# Side-chain swaps in a minibinder for a HigA antidote protein

The target is a bacterial addiction module antidote protein of the HigA family.

Target sequence: MDIYNPCHPGEILREEYLKPLGLSVTEAALKLGITRKTLSAIINERSGISPVMALKPAKAFNTTPDLWTGMQSQYDLWQAKQTTKLDDVQIMYG

Starting binder: SVIEKSRKTLAAIGAFRDLVKADPKSGEIYRSAANVENNYADFIDEFKKSDPSHSDMLKIQIAIVDFQVFQKQHPEALEVMAQ

Here is the predicted structure of the unmutated complex.
């Protein structure tokens, strides 16, 4: 099923996982094993979460990596739907 | 309300997970999964009408993606749904 107008995974990480812990960006980046620059780009929604990156919050917060890659995929699909015209694509089924 | 439909969606996801764990070959798994999808659709309809708290959308998005991941981790449930 499709998710309606999904939030960027960086917002999810910031608001639902990091903010409740009260950690600074610097402290959170250290605990995630990434640079502050990398974390800042993600939580400010300038960068997505790659599969390699997804392993890190999955370990840190005891989720599956698939949660993070799934949220990224749903976000990317929704963004593409808002800006992509399909008038030049023909139906090829029955 | 948005809050009520959010709670119903979360409850439907919980019921689905409990059913799969208790009886992974239950003929009711298909109906339980459809109930999650229906409650999510109701939540989205209410969300569009009422301009609600962004926090409810964040929580529901996590729960729905986690529901999809859970379905993939339990292939017996996927096989029942396909039949």
């Amino acid at each position: 099923m499709d998710i309606y107008n999904p939030c960027h995974p960086g917002e999810i990480l910031r608001e639902e996982y990091l903010k409740p812990l009260g950690l600074s960006v610097t402290e959170a980046a250290l605990k995630l094993g990434i640079t502050r620059k990398t974390l800042s780009a993600i939580i400010n929604e300038r960068s997505g979460i790659s599969p390699v990156m997804a392993l890190k919050p999955a370990k840190a917060f005891n989720t599956t990596p698939d949660l993070w890659t799934g949220m990224q995929s749903q976000y990317d699909l929704w963004q593409a739907k808002q800006t992509t015209k399909l008038d030049d694509v023909q139906i090829m089924y029955g | 309300s948005v809050i009520e439909k959010s709670r119903k969606t979360l409850a439907a996801i919980g019921a689905f997970r409990d059913l799969v764990k208790a009886d992974p070959k239950s003929g009711e798994i298909y109906r339980s999964a459809a109930n999650v999808e229906n409650n999510y659709a109701d939540f989205i309809d209410e969300f569009k009408k009422s301009d609600p708290s962004h926090s409810d959308m964040l929580k529901i998005q996590i729960a729905i993606v986690d529901f999809q991941v859970f379905q993939k981790q339990h292939p017996e449930a996927l096989e029942v749904m396909a039949q």

All structures and binding effects described here are computed and, however believable, remain unmeasured predictions.

## Binder helices 2 and 3

The first mutant combines I to V at position 44, K to R at position 48 and V to F at position 65. It is a much poorer predicted binder than its parent, the starting design. In the parent, I44 and K48 of helix 2 rest against target Y4, while V65 of helix 3 sits against target L67, G70 and M71. The mutant cannot be placed reliably on the target. An aromatic ring may be too large for position 65, but the swaps cannot be judged separately.

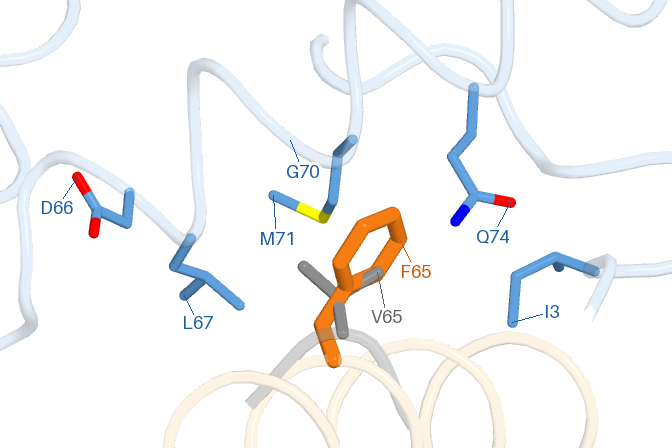
V to F at position 65 near target L67, G70 and M71, with the old side chain gray, the new one orange and target residues blue. Throughout, dashed lines are the polar contacts of just the one model drawn; the description keeps to bonds found in a majority of the models.

With K to E at position 48 and V to Q at position 69, the modelled interface deteriorates. E48 lets go of target Y4, and Q69 keeps target D66 but loses target T64. Binder E37 and Y40 also leave target M1. New hydrogen bonds to target E16, N62 and D66 apparently fail to compensate for the lost packing.

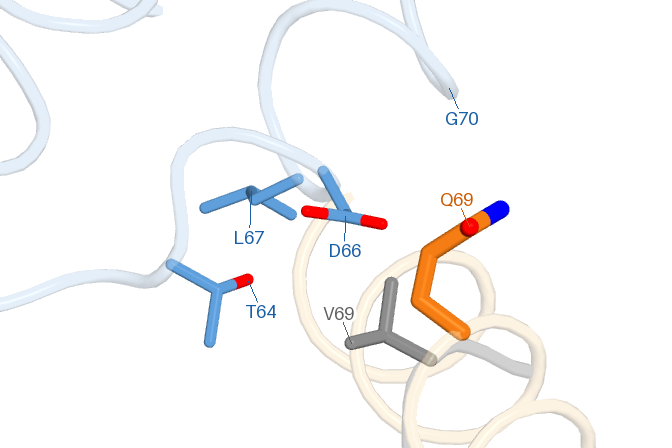
V to Q at position 69, beside target T64 and D66.

Swapping I to L at position 44 and Q to M at position 61 gives a mutant that is inferior by the score. L44 still meets target Y4. M61 keeps target P6 and C7 and trades target I12 for M71, but it lacks glutamine's polar group, and the hydrogen bond to the target C7 backbone disappears. That loss is a plausible cause.

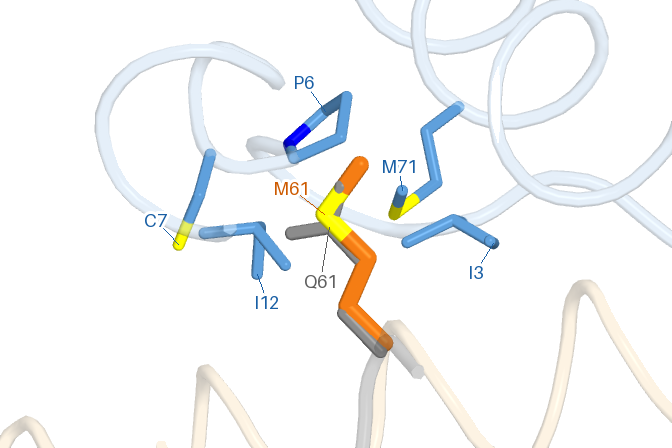
Q to M at position 61, among target P6, C7, I12 and M71.

E to P at position 37 together with I to V at position 62 yields a poorer predicted binder. The shorter V62 retains target I12 and L67 but no longer reaches target E16. P37 gives up target M1, and binder Y40 and I44 lose contacts with target Y4. Proline may disturb helix 2, since it cannot donate a backbone hydrogen bond.

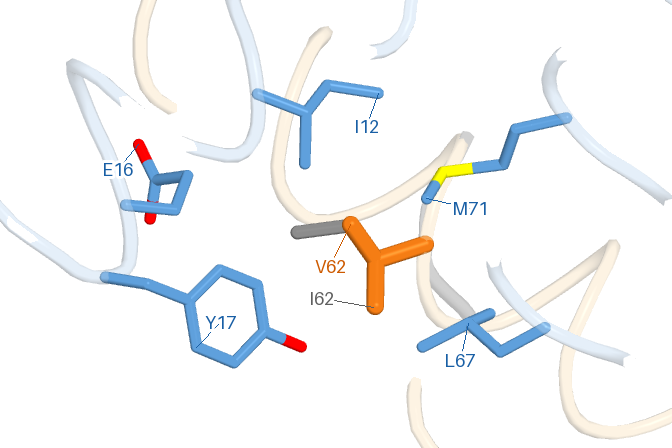
I to V at position 62, near target I12, E16 and L67.

## Around target M1, C7 and E16

The next mutant carries E to Q at position 37 and K to R at position 59, and the modelled interface is essentially unchanged. Q37 lies against target M1 as glutamate does. R59 preserves the positive charge, and with it the salt bridge to target E16. The starting design remains the parent.

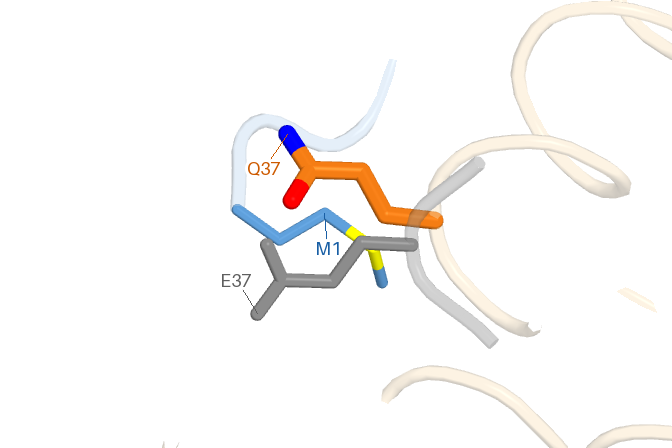
E to Q at position 37, next to target M1.

A to E at position 34 with Q to T at position 61 makes a better predicted binder, which becomes the parent. Position 34 has no lasting target contact in either form. T61 keeps the packing against target P6, C7 and I12 and the hydrogen bond to the C7 backbone. Binder M57 now reaches target C7, and binder Q68 reaches target I3. The compact threonine may let helix 3 settle closer, although E34 could contribute indirectly.

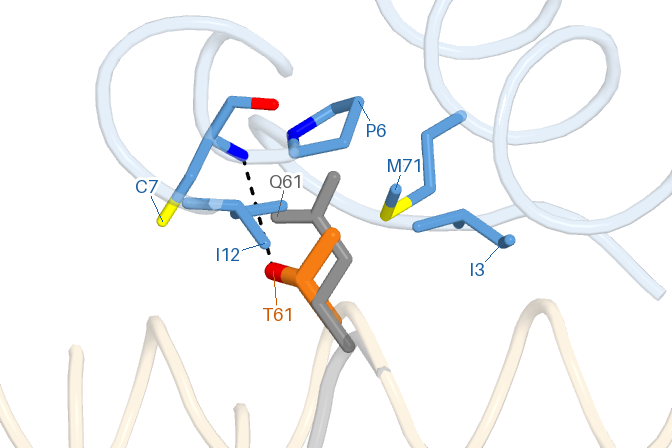
Q to T at position 61, among target P6, C7 and I12.

When M to F at position 57, L to V at position 58 and K to D at position 59 are combined, the modelled interface deteriorates. F57 leaves target C7 for Y4 and N5. L58 spans target C7, E11, I12, E15 and E16 in the parent, whereas V58 keeps only C7 and E16. D59 replaces the salt bridge with a negative charge beside target E16, and binder T61 loses its hydrogen bond to the target. Both thinner packing and repulsion probably matter.

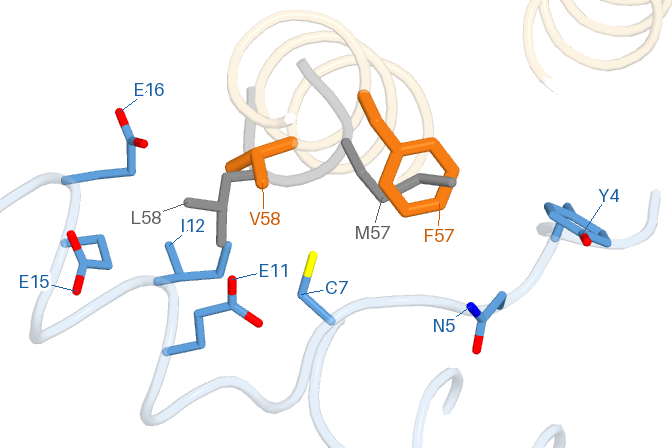
L to V at position 58 and M to F at position 57, with target Y4, C7, E11, E15 and E16.

## Position 65 and the interface margins

A mutant with K to E at position 48 and V to K at position 65 is inferior by the score. E48 leaves target Y4 and only grazes target M1. K65 touches the same target residues as valine, L67, G70 and M71, but brings a charge to a nonpolar patch. The cost of shielding that charge from water may explain the result, though the accompanying swap prevents a firm assignment.

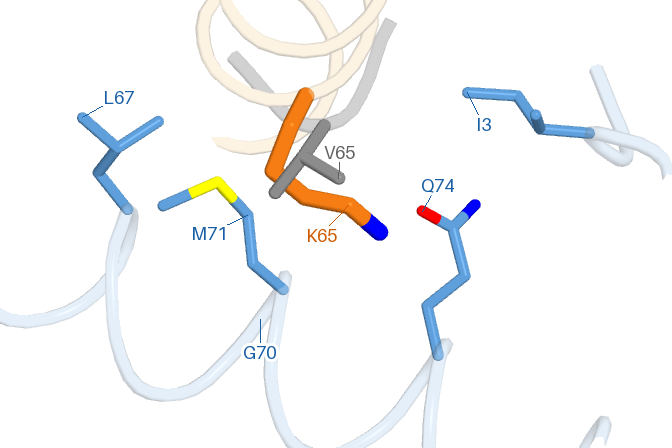
V to K at position 65, against target L67, G70 and M71.

On its own, E to I at position 37 gives a comparable predicted binder and is not kept. Isoleucine contacts target M1 just as glutamate and glutamine do, which suggests that this contact depends little on charge or polarity.

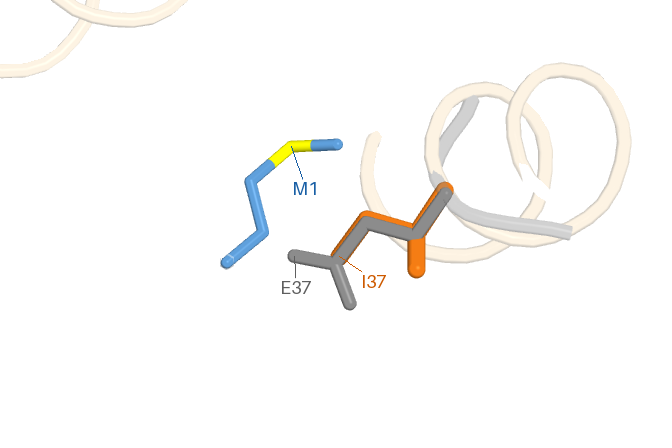
E to I at position 37, beside target M1.

The single swap of V to W at position 65 makes the modelled interface deteriorate sharply. W65 keeps target G70 and M71 but loses L67 and extends toward target I3 and Q74. Binder M57 parts from target C7, and the hydrogen bond from binder T61 breaks. The large ring probably props helix 3 away from a surface that valine fits closely.

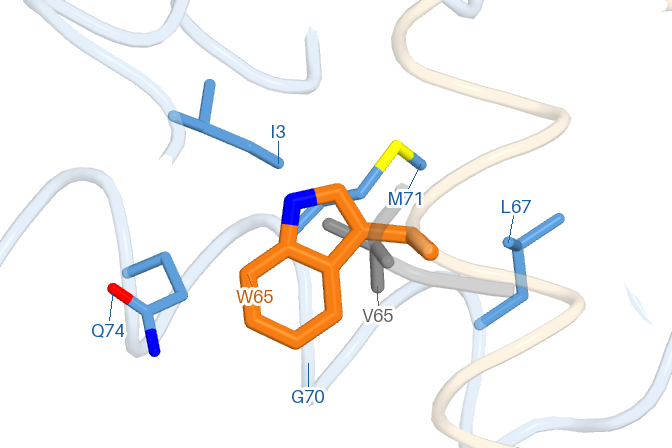
V to W at position 65, with target I3, L67, G70, M71 and Q74.

K to L at position 48 and D to E at position 66 leave the design level with the parent by the score, and neither is kept. L48 exchanges target Y4 for a glancing contact with target M1. The longer binder E66 packs against target L67, which aspartate only brushes. Either these contacts matter little or their effects cancel.

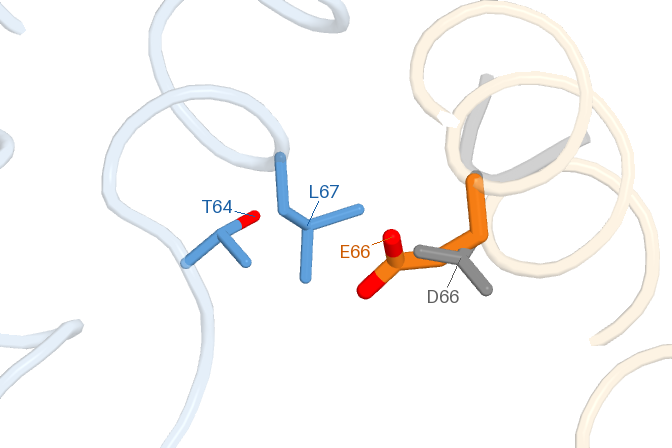
D to E at binder position 66, near target T64 and L67.

## The target's N-terminus and the length of helix 3

With N to L at position 39 alone, the modelled interface improves, and this mutant becomes the parent. Neither side chain holds a target contact, so the effect appears indirect. Binder I44 and F47 take over target M1 from binder E37 and Y40, and binder K59 adds packing against target E16. Leucine favors helices more than asparagine does and may steady helix 2, but the contacts do not establish this.

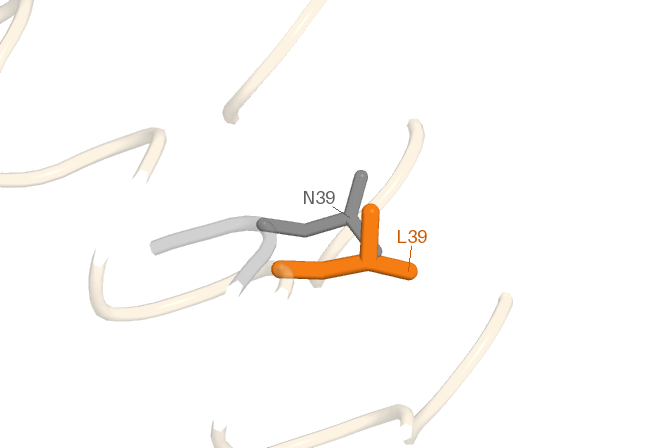
N to L at position 39, with the old binder laid onto the new pose and no target residue near enough to draw.

I to Y at position 62 produces a far poorer predicted binder. The parent's I62 nestles among target I12, E16, Y17 and L67. Y62 gains a hydrogen bond to target Y17 but loses target E16, as valine does. Binder K59 also stops packing against E16, and binder I44 and F47 leave target M1. Shape seems to count for more here than an added polar bond.

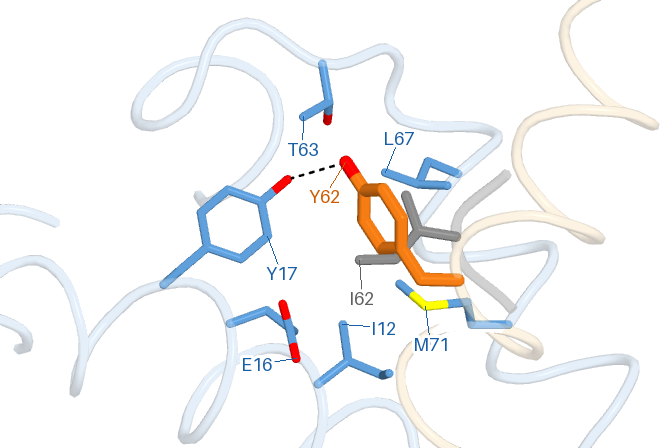
I to Y at position 62, among target I12, E16, Y17 and L67.

R to S at position 17 plus Q to M at position 68 is inferior by the score. S17, in binder helix 1, loses a marginal contact with target T64. M68 packs against target I3 but forfeits glutamine's hydrogen bonds to the target M1 backbone and target Q74. Losing these polar links is the likelier cause, although neither swap is tested alone.

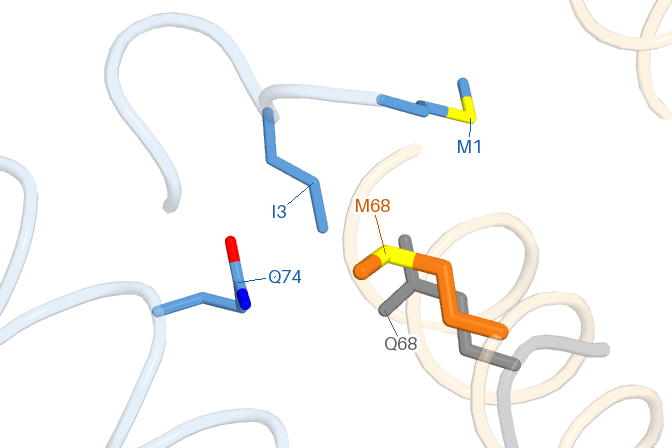
Q to M at position 68, near target M1, I3 and Q74.

The mutant with R to K at position 31, Q to D at position 68 and Q to E at position 73 is superior by the score and becomes the parent. Position 31 stays clear of the target, and position 73 shifts its faint contact from target D66 to T64. D68 drops the hydrogen bond to target Q74 but keeps the one to the target M1 backbone. Its negative charge might suit the target's amino terminus, but the contacts do not clearly account for the gain.

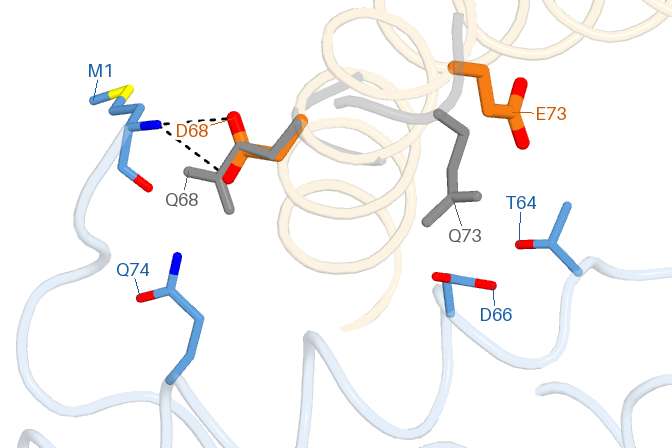
Q to D at position 68 and Q to E at position 73, with target M1, T64, D66 and Q74.

After R to F at position 17 and K to V at position 59, the modelled interface deteriorates severely. No dependable pose is found. The parent's R17 only skims target T64, whereas its K59 both packs against target E16 and forms a salt bridge with it. Valine cannot supply that charge, which makes it the stronger suspect, though F17 may also contribute.

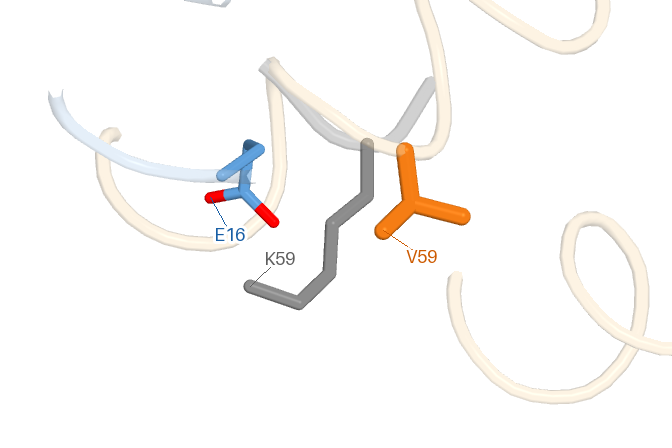
K to V at position 59 beside target E16, with the mutant laid onto the parent's pose.

## The final design and the target's preferences

The best design carries R to K at position 31, A to E at 34, N to L at 39, Q to T at 61, Q to D at 68 and Q to E at 73. It is a far better predicted binder than the start, with a confidently modelled interface.

Final binder: SVIEKSRKTLAAIGAFRDLVKADPKSGEIYKSAENVENLYADFIDEFKKSDPSHSDMLKITIAIVDFDVFQKEHPEALEVMAQ

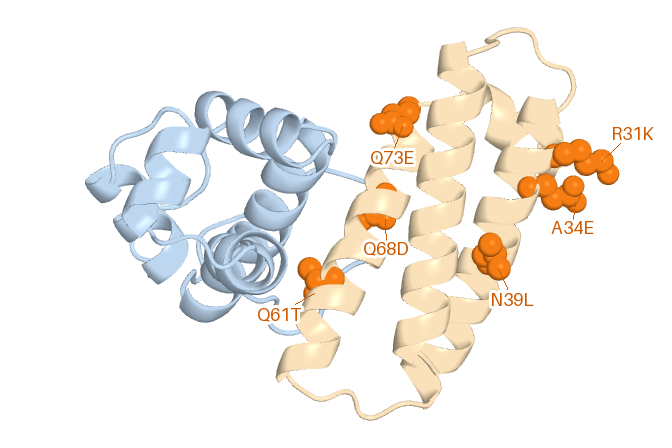
The final complex, with the target pale blue, the binder pale orange and side chains that differ from the start shown as orange spheres.

The predictions favor a closely fitted aliphatic face on binder helix 3. L58 covers target C7, E11, I12, E15 and E16, I62 fits among target I12, E16, Y17 and L67, and the small V65 lies on target L67, G70 and M71. Aromatic rings at 62 and 65 are strongly disfavored. Mutants that include shorter side chains at 58 or 62, or a charge at 65, also fare worse.

Around this core, the predictions favor a positive residue at 59, opposite target E16, and a polar residue at 68 that can hydrogen-bond to the target M1 backbone. Position 61 appears to suit the compact T, which in the final model packs against target I3 and I12 without its earlier hydrogen bond. Binder H54 bonds to target E11 and V69 rests on target D66, while binder I44, F47 and I64 surround target M1. Helix 2 accepts E, Q or I at position 37 and benefits from L at 39, away from the target. Proline in that helix and acidic or nonpolar residues at 59 are best avoided, although that evidence comes from combined swaps.